A tyrosine on a short helix marked one end of the binding site on a putative 8.9 kDa secreted protein from Ixodes ticks, with loops and a stretch of sheet making up the rest. The binder was a nanobody. All structures and binding effects here are model predictions, and experiments might show otherwise.

The target, possibly one domain of the protein, was: MPSPVGVLYAAAVVVAFCHISDGSISRVAVPVKNGKCAYDGHLLSHNYALDRQSPCEKVICDTKQRVVYIGLCSPVANPENCEIRTREERYPYCCPQPYCGKP

The starting nanobody was: QVQLVESGGGLVQPGGSLRLSCVASGFIVILYPMNWFRQAPGKEREFVAGVSKISGSTYYADSVKGRFTVSRDDAKNTVYLQMNSLKPEDTGVYYCKRTTNDPADNLWGQGTQVTVSS

Here is the predicted structure of the unmutated complex.
């Protein structure tokens, strides 16, 4: 049952639209400013796909639903216990990958 | 290891059907526009069908509209092309393509041969 403090209740409802999926796609509610999604210091046009390096993620703006879709790296299968490497590139090339070759 | 692998091609009679599959590795297909192209010998690759990122809206070349259906199975990270009422002019190598904002980062599969002949 929500607290009698209505301000916290309203804020909790807004946050409840956000959730993080386990290594796949998440939706995060964002402000829309001048027709653009405002996300983590970026202003993104509707349907624009931003490929980031740090954090390694893809961000897709939907101004109509006031969300961004965030694509995350897949979990790494490393049964040979190889060195895990990342590259200084944009998503998805920055995702961690096992490197099992000779140095 | 970002790649696309097509399968499901073959020899089929006119009027027949085939279902092509495009399995993606190293990325999540729902995050990208995914397209099918085809190429007959000696010709340029031509657009056939596509599915938009996220929403999954579909679009088709006029020559295949009503006969071909593109779809996406998010759980299998796979794009399909269902081809019905096949004609000899549908013969060619069919390629799956991932599109990005940077054309240099567009990704193609190796292709699968479709032959429509009696």
């Amino acid at each position: 049952m929500p607290s009698p403090v209505g301000v916290l209740y309203a804020a909790a409802v807004v946050v409840a639209f956000c959730h993080i999926s386990d290594g796949s796609i998440s939706r995060v509610a964002v402000p829309v400013k001048n027709g653009k999604c405002a996300y983590d210091g970026h202003l993104l046009s509707h349907n624009y796909a931003l490929d980031r390096q740090s954090p390694c993620e893809k961000v897709i703006c939907d101004t109509k639903q006031r969300v961004v879709y965030i694509g995350l790296c897949s979990p790494v299968a490393n049964p040979e216990n190889c060195e895990i490497r990342t590259r200084e590139e944009r998503y998805p090339y920055c995702c961690p990958q096992p490197y099992c070759g000779k140095p | 290891q970002v790649q696309l692998v097509e399968s499901g091609g073959g020899l089929v009679q006119p009027g027949g059907s085939l279902r092509l599959s495009c399995v993606a590795s190293g990325f999540i297909v729902i995050l990208y526009p995914m397209n099918w192209f085809r190429q007959a010998p000696g010709k340029e690759r031509e657009f056939v069908a596509g599915v938009s990122k996220i929403s999954g809206s579909t679009y088709y070349a006029d020559s295949v509209k009503g006969r071909f259906t593109v779809s996406r199975d998010d759980a299998k990270n796979t794009v399909y092309l269902q081809m019905n009422s096949l004609k000899p002019e549908d013969t060619g190598v069919y390629y799956c393509k991932r599109t990005t904002n940077d054309p240099a980062d567009n990704l193609w599969g190796q292709g699968t041969q479709v032959t429509v002949s009696s």

Numbering is sequential along each chain, rather than by an antibody scheme. Initially the binder's CDR1 and CDR2 lay mainly against the target's strands, while its Val2, Arg98 and Asp105 met that tyrosine, Tyr93. Each variant was made from, and compared with, the best design so far, called the template.

The first edit put aspartate in place of CDR3's Thr100, which had no steady target contact. The binder bearing it was predicted to outperform the starting design and became the template. The contacts did not explain the gain: Asp100 sat near the target's like-charged Asp51, and binder Asp105 lost its hydrogen bond to Tyr93.

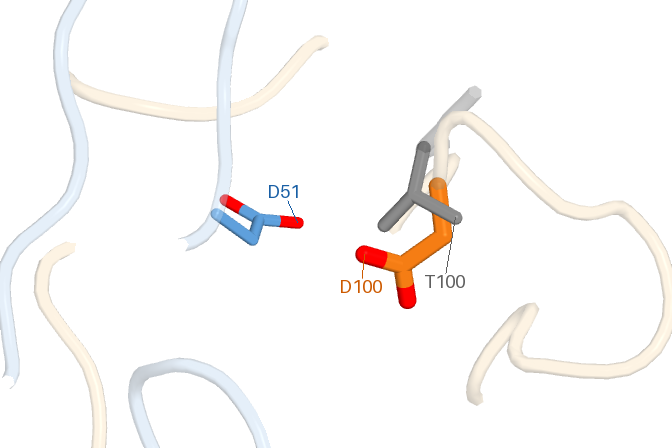
Aspartate in place of Thr100 beside Asp51, with the old side chain gray, the new one orange and target residues blue. Each close-up shows one of several predicted models, with close polar atoms joined by dashes; the text follows the consensus of the predictions, so the two can differ.

One variant combined alanine in place of Ile28, glycine in place of Ser52 and valine in place of Ile54. Ile28 had touched target Ser24 and Ile25, Ser52 had no steady partner, and Ile54 had touched target Ile60 and Tyr69. This was likely a far poorer binder, by prediction. Val54 kept its partners, but Ala28 had none, and the pose shifted, separating binder Val2 and Phe27 from the target's helix. No single edit could be blamed.

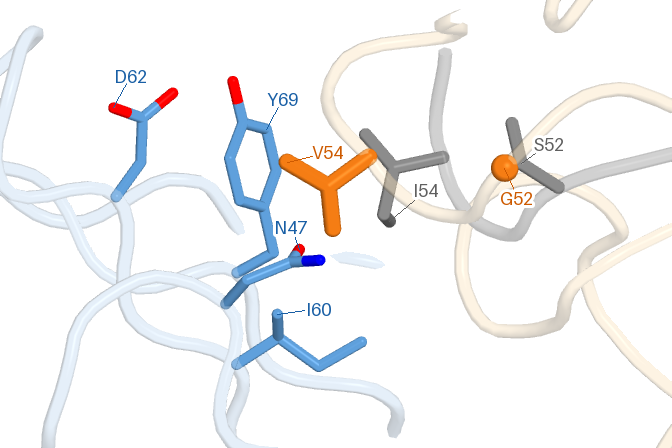
Valine in place of Ile54 and glycine in place of Ser52, with target Asn47, Ile60 and Tyr69.

Phenylalanine was tried in place of Leu31, the CDR1 residue nestled among target Ile25, Lys58, Ile60, Gly71 and Tyr91. The model indicated severely impaired binding. No reliable pose emerged, suggesting that the rigid ring fitted this hollow poorly.

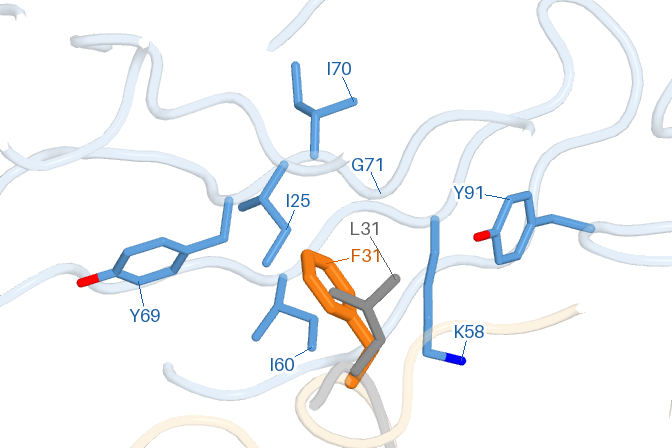
Phenylalanine in place of Leu31, among target Ile25, Lys58, Ile60 and Tyr91.

Tyrosine went in place of Phe27, which rested on target Pro92. Applied to the template, the edit was predicted to disfavor binding. The ring still met the proline, so the contacts left the loss unexplained.

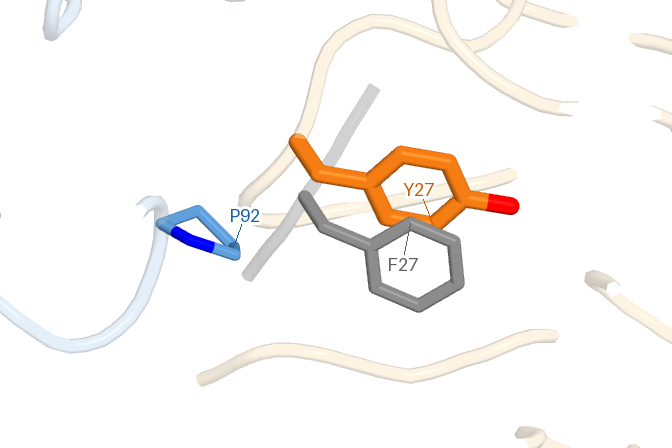
Tyrosine in place of Phe27, beside target Pro92.

Isoleucine in place of Leu31 rearranged the side chain in the hollow between target Ile25 and Tyr91. The predicted change in binding was a decrease. Ile31 lost Ile25 but kept the other partners, perhaps because branching nearer the backbone altered its reach.

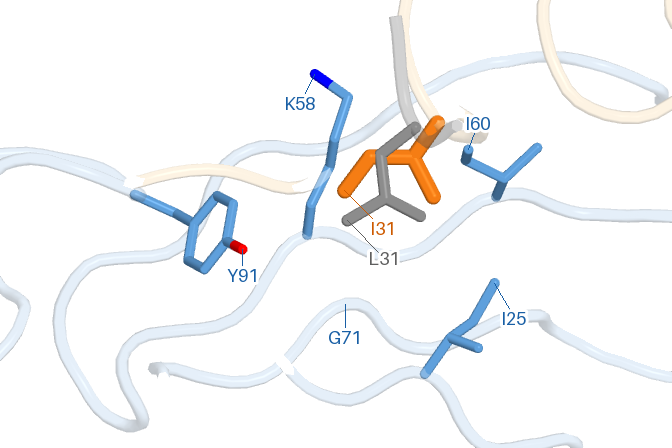
Isoleucine in place of Leu31, with target Ile25, Lys58, Ile60 and Tyr91.

In CDR3, tyrosine went in place of Asp105, which only grazed target Arg90. This binder outperformed the template in the prediction and replaced it. Tyr105 lay against target Arg90 and Tyr93 and hydrogen-bonded to Glu89, while binder Asp100 gained a salt bridge to Arg90. The ring probably supplied a broad packing surface that aspartate lacked.

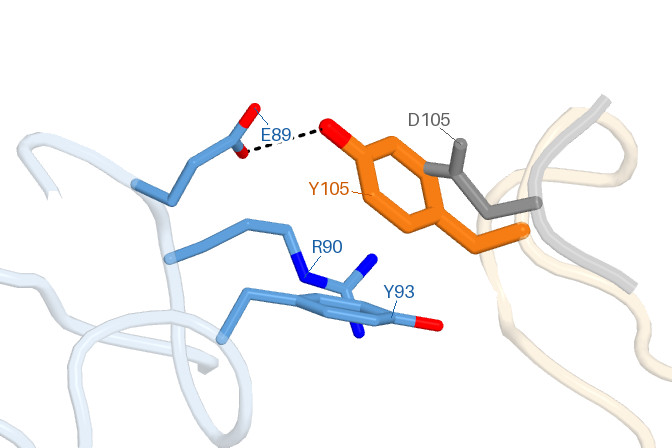
Tyrosine in place of Asp105, with target Glu89, Arg90 and Tyr93.

Tyrosine in place of Ile30 changed a residue that leaned on target Ile25. The result was expected to be a poorer binder. Tyr30 still touched Ile25, and binder Asn77 gained a hydrogen bond to target Asp22, so the contacts offered no clear cause.

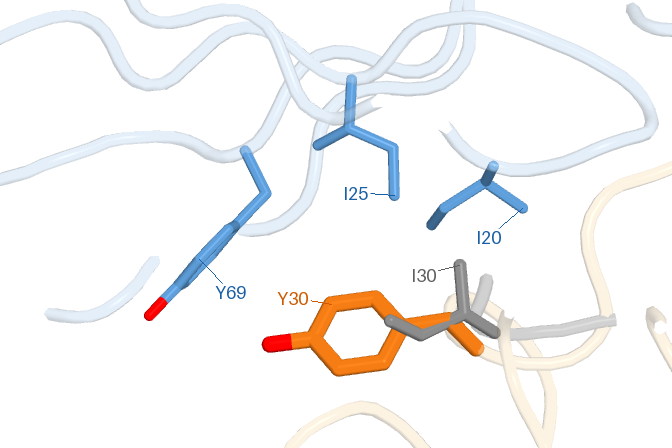
Tyrosine in place of Ile30, with target Ile20, Ile25 and Tyr69.

Another variant carried tyrosine in place of Phe27, phenylalanine in place of Ile54 and serine in place of Arg98. The old residues had met target Pro92, Ile60 with Tyr69, and Tyr93, respectively. Modelled binding was greatly impaired, and the complex could not be placed with confidence. Tyr27 had been unfavorable alone, and crowding at position 54 or the loss of Arg98's hydrogen bond may have added to it.

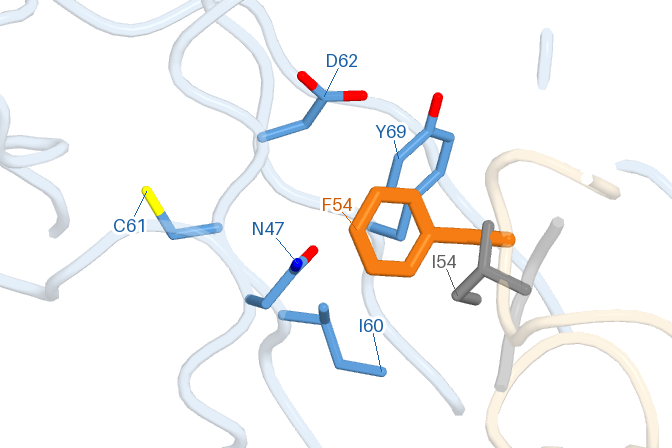
Phenylalanine in place of Ile54, with target Asn47, Ile60 and Tyr69.

Arginine in place of both Gly26 and Ile28 came with glutamate in place of Pro33. Gly26 had brushed target Pro92, Ile28 had touched Gly23 and Ile25, and Pro33 had no steady partner. Together the edits were predicted to favor binding, and all were carried into the template. Arg26 hydrogen-bonded to target Gln97, Arg28 formed a salt bridge with Asp22 and lay against Ser24, and Glu33 made no lasting contact. The long arginines plausibly helped by reaching polar groups at the rim, though no edit was tested alone.

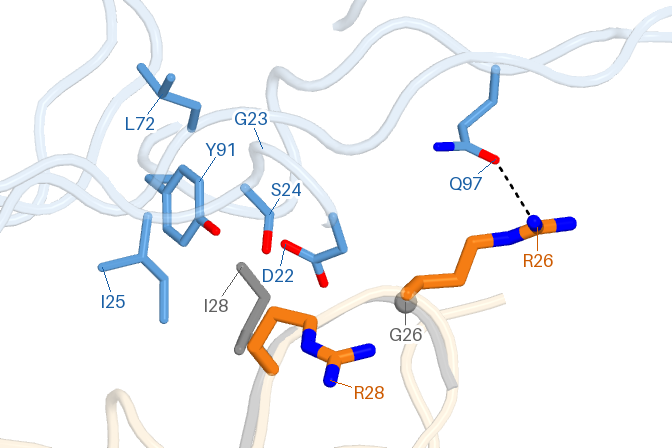
Arginine in place of Gly26 and Ile28, with target Asp22, Ser24 and Gln97.

Threonine went in place of Ile54, CDR2's contact with target Ile60 and Tyr69. Computed binding fell sharply. Thr54 kept those neighbors, but binder Leu31 lost target Gly71 and Tyr91, and binder Asn101 lost its hydrogen bond to the Ala49 backbone. A smaller, more polar residue may have supported the whole interface less well.

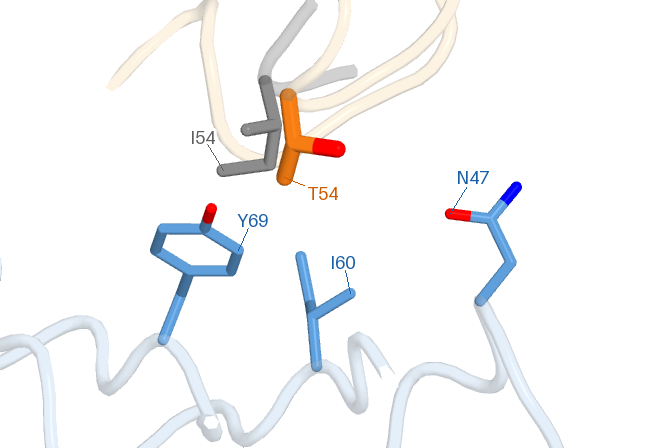
Threonine in place of Ile54, with target Asn47, Ile60 and Tyr69.

Tyrosine in place of Phe27 was joined by threonine in place of Asp100 and tyrosine in place of Asp102. Phe27 had covered target Pro92, Asp100 had paired with Arg90, and Asp102 had skimmed that arginine. The binder bearing these edits was predicted to underperform the template badly. Tyr102 hydrogen-bonded to target Tyr48 and Arg90, but Asp100's salt bridge and Tyr105's bond to Glu89 vanished. The edits at 27 and 100 each ran against an earlier result, so Tyr102's share remained unclear.

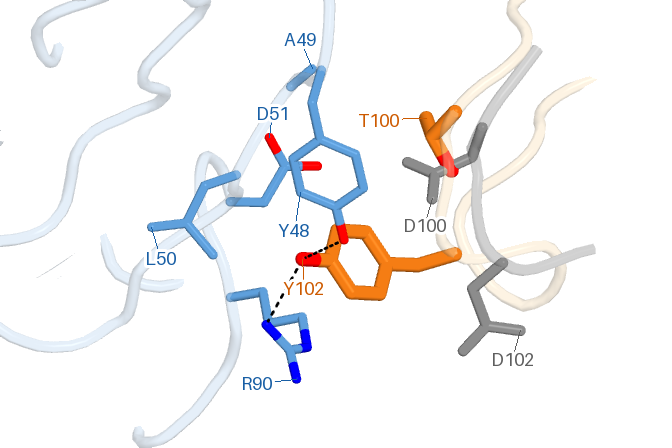
Tyrosine in place of Asp102 and threonine in place of Asp100, with target Tyr48, Asp51 and Arg90.

Valine was put in place of Asn101, which hydrogen-bonded to the backbone of target Ala49. The model made this a much poorer binder, with no dependable pose. Valine's side chain cannot hydrogen-bond, which may have left CDR3 without an anchor.

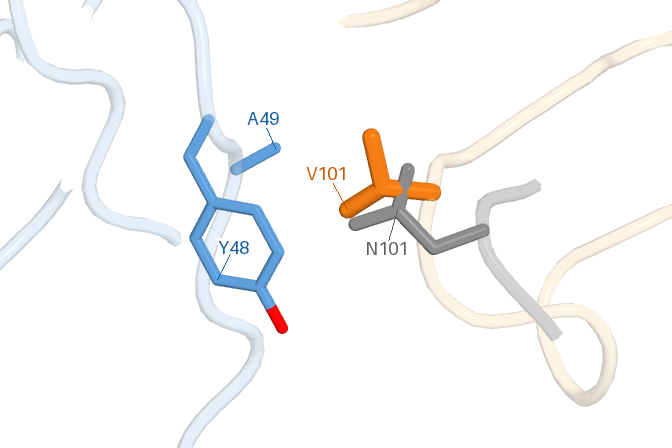
Valine in place of Asn101, laid onto the template's pose beside target Tyr48 and Ala49.

Tryptophan went in place of Tyr105, which touched target Glu89, Arg90 and Tyr93. Modelled binding was essentially unaltered, and the template was kept. Trp105 lay against Arg90 and Tyr93 without bonding to Glu89, suggesting that aromatic packing mattered more than that bond.

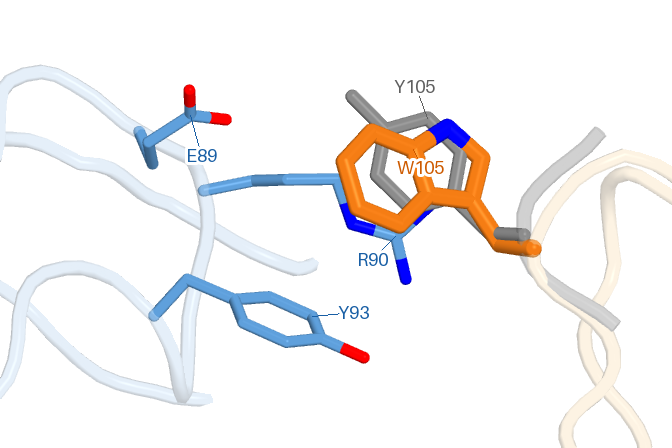
Tryptophan in place of Tyr105, with target Glu89, Arg90 and Tyr93.

Methionine in place of Arg28, phenylalanine in place of Leu31 and glycine in place of Tyr105 altered the residues facing target Asp22, the hollow, and Arg90 with Tyr93. The combination was predicted to disfavor binding strongly. Met28 made no salt bridge, Phe31 traded target Tyr91 for Ile70, and Gly105 had no steady contact. Binder Arg98 and Asp100 also lost their polar links. Any of these might have contributed, and Phe31 had already fared badly alone.

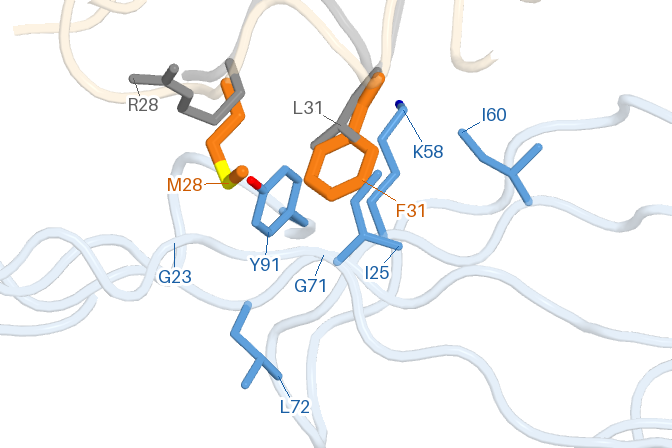
Phenylalanine in place of Leu31 and methionine in place of Arg28, with target Gly23, Ile25, Ile60 and Tyr91.

Aspartate was restored in place of Tyr105, the ring against target Arg90 and Tyr93. Predicted binding decreased. Asp105 formed a salt bridge with Arg90, while binder Asp100 switched from Arg90 to target Lys58. These charge pairs apparently could not make up for the ring.

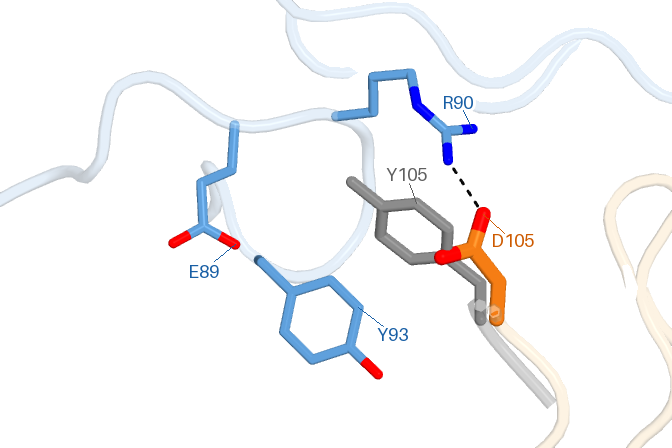
Aspartate in place of Tyr105, with target Glu89, Arg90 and Tyr93.

Glutamate in place of Tyr105 presented a longer acid to the same partners. This binder fell far short of the template in the prediction. Glu105 hydrogen-bonded to target Tyr93 but approached Asp51, so repulsion may have compounded the loss of packing.

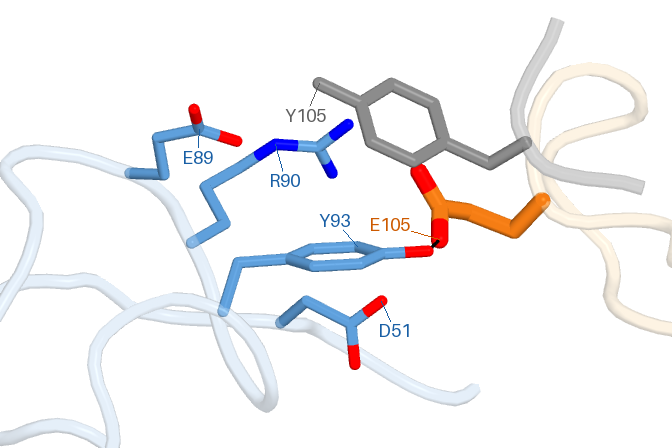
Glutamate in place of Tyr105, with target Asp51, Glu89, Arg90 and Tyr93.

Leucine went in place of Asn101, the partner of target Ala49's backbone. It was expected to give a far poorer binder. Leu101 only grazed target Tyr48, and the pose shifted, costing CDR1 contacts at positions 26, 27 and 31. As with valine, the missing hydrogen bond was the likely cause.

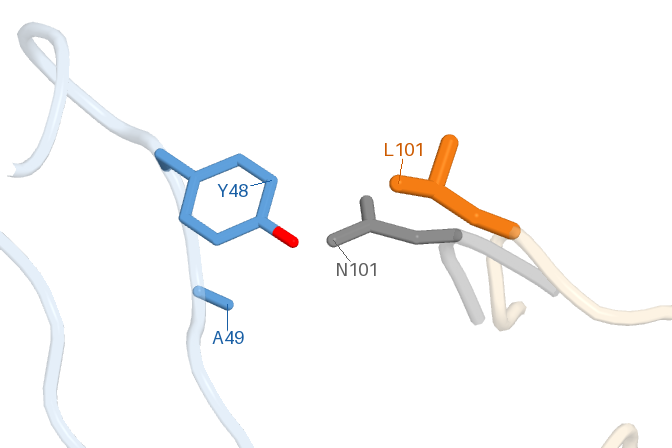
Leucine in place of Asn101, beside target Tyr48 and Ala49.

Tryptophan was tried in place of Asp102, which scarcely reached target Arg90. The model indicated greatly impaired binding. Trp102 made no closer contact, and binder Arg26 gained a hydrogen bond to the backbone of target Pro96, so the interface did not account for the drop.

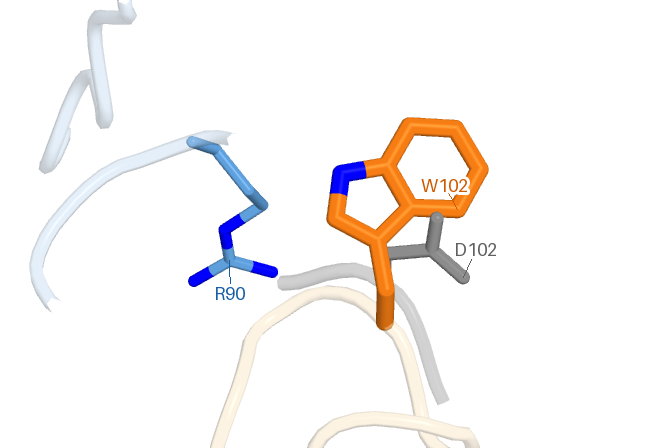
Tryptophan in place of Asp102, beside target Arg90.

The best design overall carried Arg26, Arg28, Glu33, Asp100 and Tyr105. It was predicted to bind far better than the starting nanobody, with a confidently modelled interface.

Its sequence was: QVQLVESGGGLVQPGGSLRLSCVASRFRVILYEMNWFRQAPGKEREFVAGVSKISGSTYYADSVKGRFTVSRDDAKNTVYLQMNSLKPEDTGVYYCKRTDNDPAYNLWGQGTQVTVSS

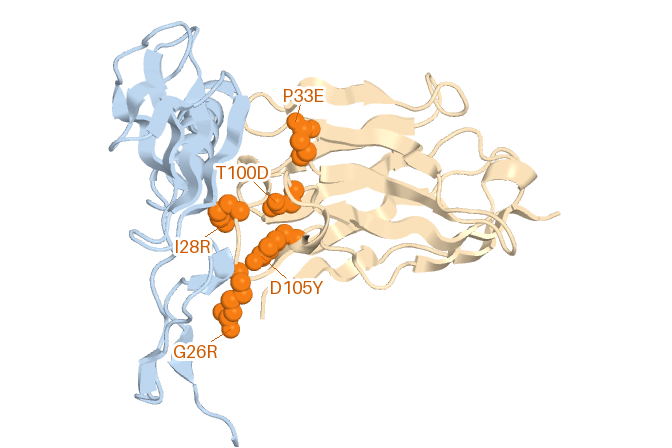
The final complex, with the target pale blue, the binder pale orange and side chains that differ from the start as orange spheres.

The predictions favored a binder with aliphatic side chains on the target's strands: leucine at 31 in the hollow, isoleucine at 54 against Ile60 and Tyr69, and isoleucine at 30 against Ile25. They favored phenylalanine at 27 on Pro92, and tyrosine or tryptophan at 105 against Arg90 and Tyr93. The preferred polar residues were asparagine at 101 for the Ala49 backbone and aspartate at 100 near Arg90. Arginines at 26 and 28, reaching Gln97 and Asp22, were favored only as a set with Glu33. The predictions argued against phenylalanine or isoleucine at 31, tyrosine at 27 or 30, threonine at 54, nonpolar residues at 101, tryptophan at 102 and acids at 105.